# Designing a minibinder for a GreA/GreB elongation factor

A proline sits in a loop of our target, a GreA/GreB family elongation factor from a Bacillota bacterium. Its rigid ring offers a small nonpolar surface, and the third helix of a 64-residue minibinder leans against it. Every structure and outcome here comes from computation rather than measurement.

The target sequence: MTSEVRQSDTIFTSLGRQLAEIEAGKRKLLEQYFPEPSQERDAFEALLDKYIRQLAGLLQGSKEQKHAVNSEVPFVTIGSAVEVVETEANEIYRYRIVNPENVNPGAGDISYLSPVGKSLLLKKVGDEVVVKAPGGVFRYRIKAIEWADAV

The starting binder: MKLDLKGLSKEEREKVKEIIEAWLFGGYKAAKKVVDEIIKEREKYGEYALYFYKELLKILKEIQ

Modelled complex:
């Protein structure tokens, strides 16, 4: 039996793997990106804890959605593609939420650790986000969320 | 903070925008990359602009 070929990856299989990796590696992620105690480290840890809870809840509830077979996910995850409207200019953008090491600007990649990426994580279609930066405020409204396997 | 945009030319302000946009979408590492490239071509920039970009980078690191 040549069973080294994985079972077909599904969105939920991929998210389950991601959850396990984040749970097991949370301390290393904190040390890698925020090696010193800080409010930013605490905020990142809180974000990861919330993400873990929301992702776990999604995976636990997914058994009741066995007929929904498409690329849609109910909230922004790492690996999602997100379509947004930048509301001041009324311009539509498509972003992929990726690990910081995998950002390819030509593909519309944004780091989940970046200000925009953090603000979008866990948000749902219809949500508005406000990102404050030196010199300005950026406002987005989420139009669509798809799984893009963009890790 | 001690940074004043009025001390920058329009071209120098466009680089400020580029640094901030890199930070917004790629985080501190991306912003640092932009500033590092500016420093490689430092003769194209005024002394205040170079100071501005370096201080901006420090601010972006703190609020990441």
């Amino acid at each position: 039996m040549t069973s080294e070929v994985r079972q077909s990856d599904t969105i939920f299989t991929s998210l389950g793997r991601q959850l396990a990796e984040i749970e097991a590696g949370k301390r290393k992620l904190l040390e890698q990106y925020f090696p010193e105690p800080s409010q930013e480290r605490d905020a990142f840890e809180a974000l990861l804890d919330k993400y873990i809870r929301q992702l776990a809840g999604l995976l636990q509830g997914s058994k009741e959605q066995k007929h929904a077979v498409n690329s849609e996910v109910p909230f922004v995850t790492i690996g999602s593609a997100v379509e947004v409207v930048e509301t001041e200019a009324n311009e539509i953008y498509r972003y992929r939420i990726v690990n910081p090491e995998n950002v390819n600007p030509g593909a519309g990649d944004i780091s989940y650790l970046s200000p925009v990426g953090k603000s979008l994580l866990l948000k749902k279609v219809g949500d508005e986000v406000v990102v404050k930066a030196p010199g300005g405020v950026f406002r987005y409204r989420i139009k669509a969320i798809e799984w893009a396997d963009a890790v | 903070m001690k940074l004043d945009l009025k001390g920058l030319s329009k071209e120098e302000r466009e680089k400020v925008k580029e640094i901030i946009e890199a930070w917004l979408f790629g985080g501190y590492k991306a912003a640092k990359k932009v500033v590092d490239e500016i420093i490689k071509e430092r003769e194209k920039y005024g002394e205040y602009a170079l100071y501005f970009y370096k201080e901006l980078l420090k601010i972006l690191k703190e609020i990441q």

The binder's Leu56, Leu60 and Ile63 gather around that proline, Pro134, while its terminal Gln64 meets target Phe34. From the first helix, Trp23, Leu24 and Phe25 cover a neighbouring patch that includes target Pro115 and Val116. Each design below is compared with its parent, the best design so far.

## L24T, L56V and Q64S

Do L24T, L56V and Q64S improve binding? No, predicted binding gets worse, and the parent stays.

Binder Leu24 normally rests against target Val116 and Phe138, with its backbone hydrogen-bonded to Ser114 and Val116. Leu56 meets target Pro134, and Gln64 meets target Phe34. The new design cannot be placed reliably on the target. All three replacements are smaller, so lost packing is a plausible cause, though none can be singled out.

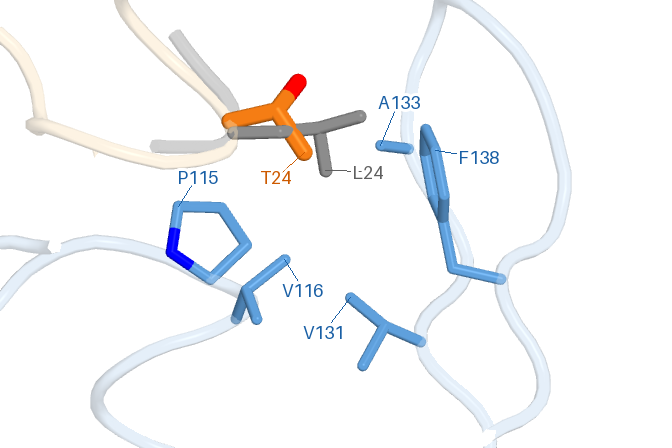
L24T beside target Val116 and Phe138, with the old side chain gray, the new one orange and target residues blue. In every panel, a dashed line is a polar contact in that particular model; the description keeps to bonds found in a majority of the models.

## L24R and L60I

How do L24R and L60I affect complex formation? It is predicted to be strongly disfavoured, so neither is kept.

No dependable bound structure emerges. Arginine would bring a long, charged side chain to the nonpolar surface of target Val116 and Phe138. Isoleucine keeps binder position 60 hydrophobic but branches closer to the backbone, which may alter its fit against target Pro134. Either could contribute.

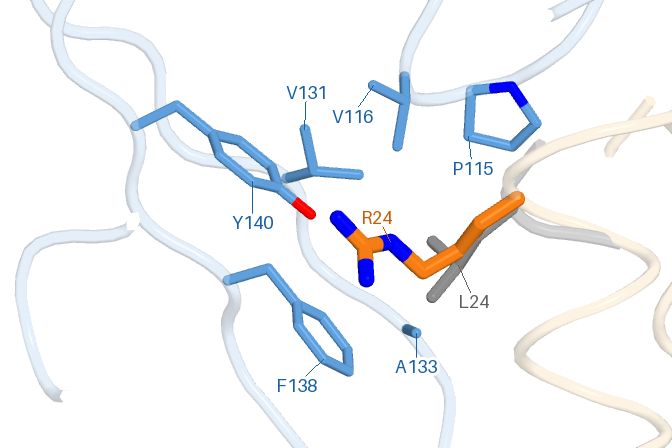
L24R laid onto the earlier design's pose, near target Val116, Val131 and Phe138.

## K54E and I63M

Does binding rise after K54E and I63M? Yes, it is predicted to rise, and this design becomes the parent.

Where binder Ile63 lies against target Pro134, Met63 reaches both Pro134 and Ala133. A longer, flexible hydrophobic side chain seems well suited to following this loop. Binder position 54 has no lasting target contact as lysine or glutamate. The contacts point toward methionine, but the substitutions are not tested separately.

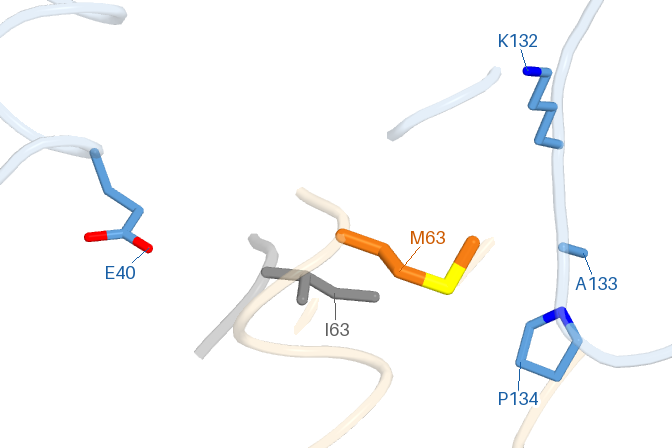
I63M with target Glu40, Lys132, Ala133 and Pro134.

## L24V and L60G

Suppose L24V and L60G enter the binder: what happens to binding? It is expected to weaken sharply, and both are dropped.

Valine is hydrophobic but shorter than leucine, so it may fall short of target Val116 and Phe138. Glycine removes the side chain that meets target Pro134, and it also tends to destabilize helices. These explanations remain inferences, since the design's position on the target is uncertain.

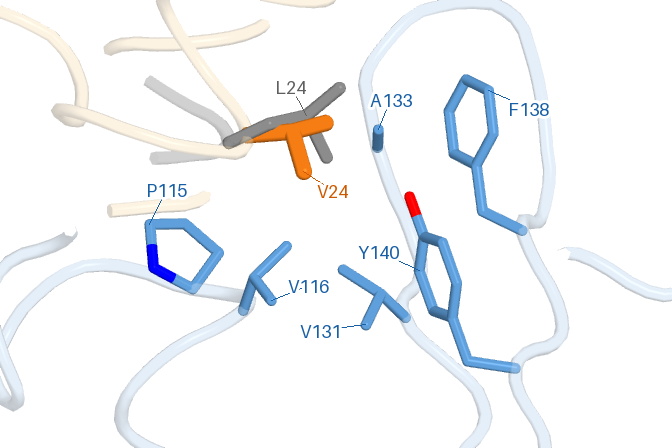
L24V near target Pro115, Val116 and Phe138.

## W23F, F25M and Q64M

Is the design with W23F, F25M and Q64M a tighter or looser binder than its parent? Far looser, by prediction, so the parent stands.

In the parent, Trp23 covers target Pro115 and Ala133, and Phe25 nestles against target Tyr95, Ile110 and Val116. Gln64 now only grazes the target. Shrinking one aromatic side chain and replacing the other with a flexible chain could undermine the first helix's fit, although there is no trustworthy model of the new complex to confirm it.

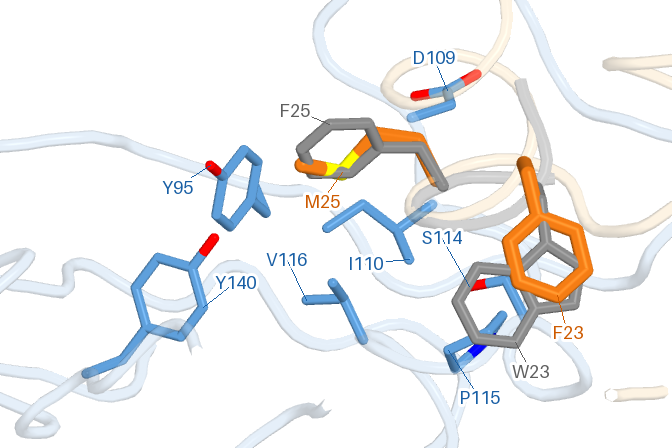
F25M and W23F with target Tyr95, Ile110, Pro115 and Val116.

## K29H

Does K29H improve binding to the target? Yes, modelled binding improves, and His29 is carried forward.

Lys29, on the binder's second helix, makes no persistent contact, whereas histidine settles against target Tyr33. Its flat ring plausibly suits an aromatic neighbour better than a mobile lysine does. Elsewhere, binder Gln64 gains packing against target Glu40. This lone substitution earns the credit, though the benefit may come through either contact.

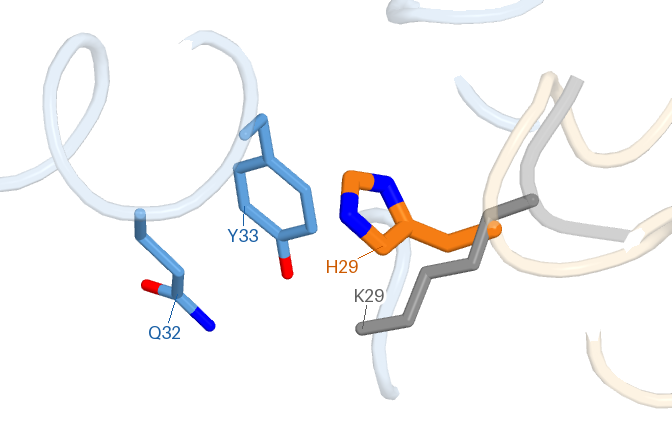
K29H beside target Gln32 and Tyr33.

## F25L

What does F25L do to complex formation? It is predicted to be disfavoured, and Phe25 stays.

Like phenylalanine, leucine touches target Tyr95, Ile110 and Val116, and its backbone keeps the hydrogen bonds to target Ser111 and Ser114. The unchanged partners do not explain the loss. One possibility is that a broad aromatic ring fills this patch more completely than leucine can.

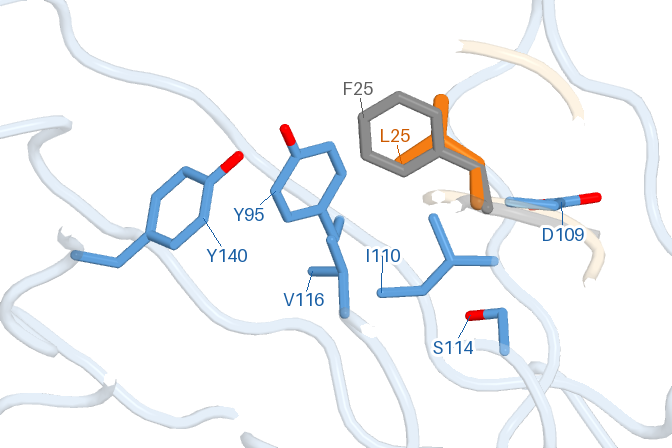
F25L among target Tyr95, Ile110, Ser114 and Val116.

## A30E, Y51D and I59T

Does binding rise with A30E, Y51D and I59T? Yes, computed binding rises, and all three join the parent.

The substituted residues do little directly. Glu30 brushes target Pro100, where alanine has no regular contact. Binder position 51 remains unengaged, and Thr59 skims target Pro134 just as isoleucine does. The clearer change is at binder Leu3, which now lies against target Pro134 and Gly135. The gain may therefore be indirect, and it cannot be assigned to one substitution.

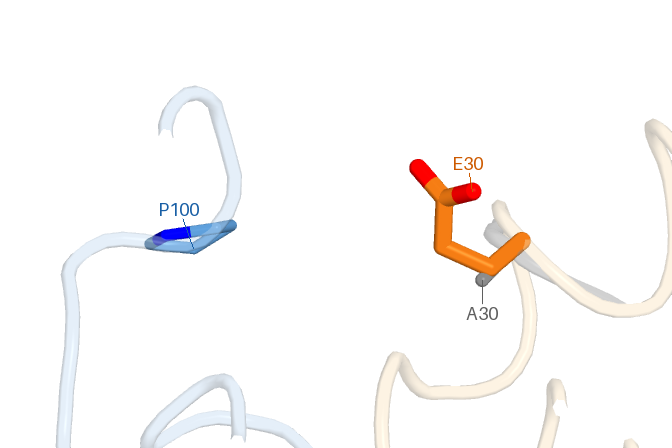
A30E next to target Pro100.

## E47K and E62K

What happens to binding if E47K and E62K are introduced? Little change is predicted, and the parent is retained.

Both reverse a charge on the binder's third helix. Position 47 has no stable target contact either way, and position 62 only grazes target Glu40 before and after. Lysine near glutamate might look attractive, but this encounter seems too glancing to matter.

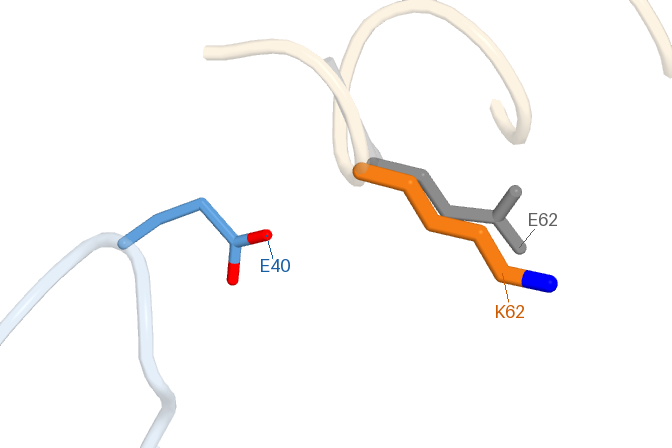
E62K near target Glu40.

## L24K, F25S and Q64M

Do L24K, F25S and Q64M make a tighter or looser binder? A much looser one, according to the prediction, and the design is set aside.

It finds no convincing placement. Lysine would put a charge beside target Val116 and Phe138, while serine removes the ring that meets target Tyr95, Ile110 and Val116. Losing adjacent hydrophobic residues is a likely cause, although replacing Gln64, which rests on target Phe34 and Glu40, may also count.

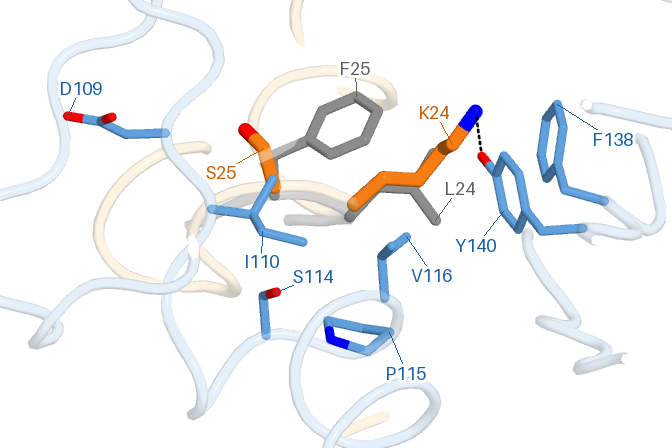
L24K and F25S with target Ile110, Ser114, Val116 and Phe138.

## I39M

Does I39M improve binding? No, it is roughly neutral in the model, so Ile39 remains.

Neither side chain at this position on the binder's second helix keeps contact with the target. Exchanging one hydrophobic residue for another here probably leaves the binding surface much as it is.

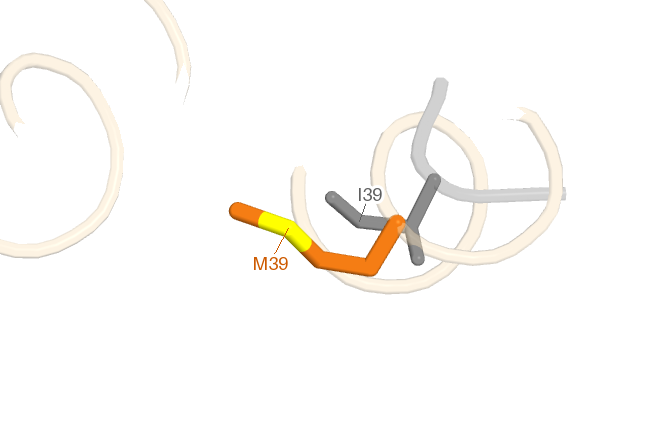
I39M, with no target residue close enough to be drawn.

## W23P, H29Y and M63R

How does complex formation respond to W23P, H29Y and M63R? It is predicted to be heavily disfavoured, and none is adopted.

All three alter contacting residues, and the bound arrangement becomes uncertain. Proline removes the large ring over target Pro115 and Ala133 and may distort the first helix. Tyrosine needs more room than histidine beside target Tyr33, and arginine brings charge to the nonpolar target pair Ala133 and Pro134. Their individual effects cannot be separated.

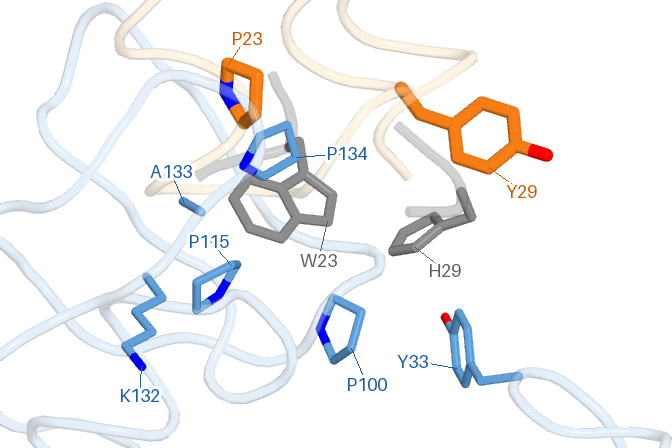
W23P and H29Y with target Tyr33, Pro115 and Ala133.

## I19L and E62K

Does binding rise after I19L and E62K? No, predicted binding stays flat, and the parent is unchanged.

Binder position 19 makes no sustained target contact as isoleucine or leucine. Lys62, like the glutamate it replaces, merely brushes target Glu40. A second neutral design containing E62K strengthens the inference that this charge matters little.

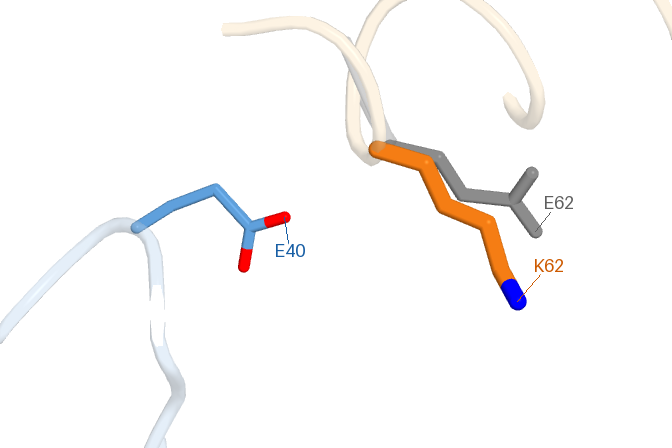
E62K alongside target Glu40.

## M1Q and E54K

Suppose the binder takes on M1Q and E54K: what follows? Binding is expected to change very little, and neither is carried forward.

In the parent, Met1 lies against target Pro134 and forms a backbone-to-backbone hydrogen bond with Gly135. Glutamine loses the packing but keeps the bond, suggesting that the methionine side chain is dispensable. E54K restores the original lysine, still without steady contact. That fits the idea that Met63 drives the earlier gain, without proving it.

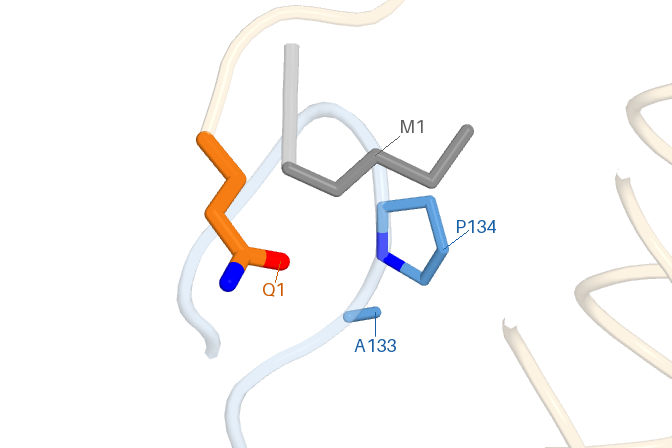
M1Q near target Ala133 and Pro134.

## M1R and L60Y

Is the design with M1R and L60Y tighter or looser than its parent? It is computed to be far looser and is discarded.

Binder Met1 and Leu60 both touch target Pro134 in the parent, but the new design has no reliable docked structure. Tyrosine may be too bulky beside the proline. The apparent tolerance for glutamine at position 1 casts more suspicion on L60Y, though arginine could carry its own cost.

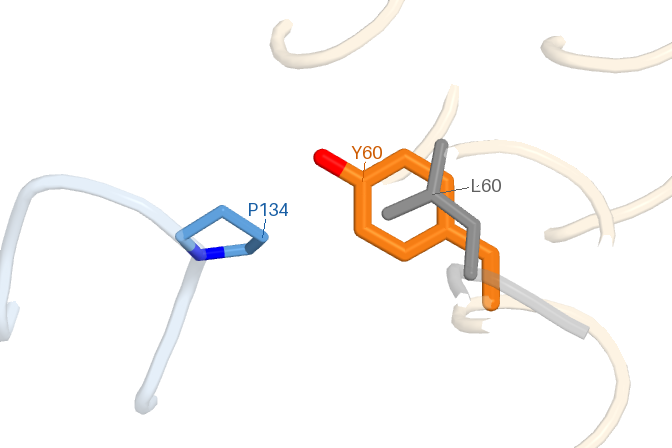
L60Y beside target Pro134.

## E37K

Does E37K improve binding to the target? No, the prediction is roughly neutral, and Glu37 stays.

Neither glutamate nor lysine at this second-helix position consistently touches the target, which probably explains why reversing the charge does so little.

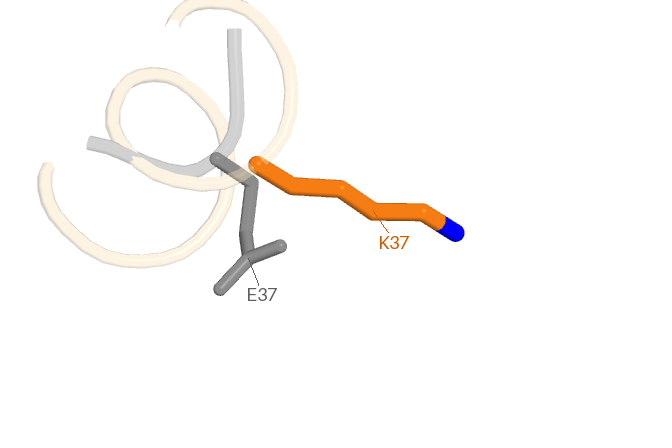
E37K, with no target residue near enough to show.

## The resulting binder

The best design is the one produced by A30E, Y51D and I59T, which also inherits K54E, I63M and K29H. It is predicted to bind far better than the starting design, and its interface is modelled with confidence.

Its sequence: MKLDLKGLSKEEREKVKEIIEAWLFGGYHEAKKVVDEIIKEREKYGEYALDFYEELLKTLKEMQ

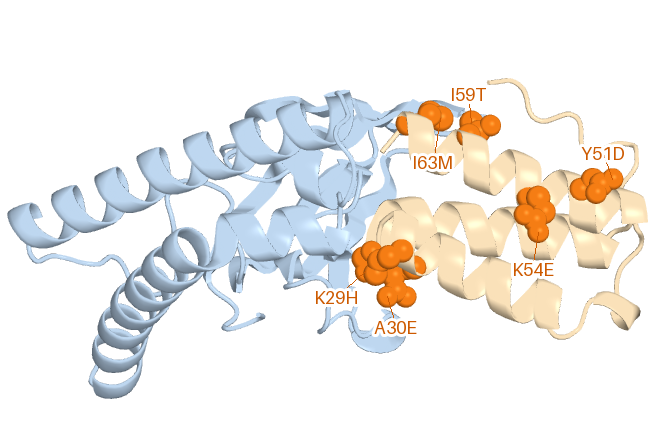
The whole final complex, with the target pale blue, the binder pale orange and side chains that differ from the start as orange spheres.

## What this target wants

The predictions favour a hydrophobic run of Trp23, Leu24 and Phe25 on the binder's first helix. It covers the target surface around Pro115 and Val116 and makes backbone hydrogen bonds to Ser111, Ser114 and Val116. The evidence is cleanest at binder position 25, where phenylalanine beats leucine. Every design that replaces Trp23 or Leu24 also fares worse, though always with other substitutions present.

Around target Pro134, the models favour medium-sized nonpolar side chains: the binder's Leu3, Leu56, Leu60 and Met63, the last also reaching target Ala133. Histidine at binder position 29 extends the interface to target Tyr33, while Gln64 rests against target Phe34 and Glu40.

The predictions argue against shrinking the central hydrophobic residues, putting charges among them, crowding position 60, or placing proline or glycine in the contacting helices. Charge reversals at binder positions 37, 47 and 62 appear to offer little.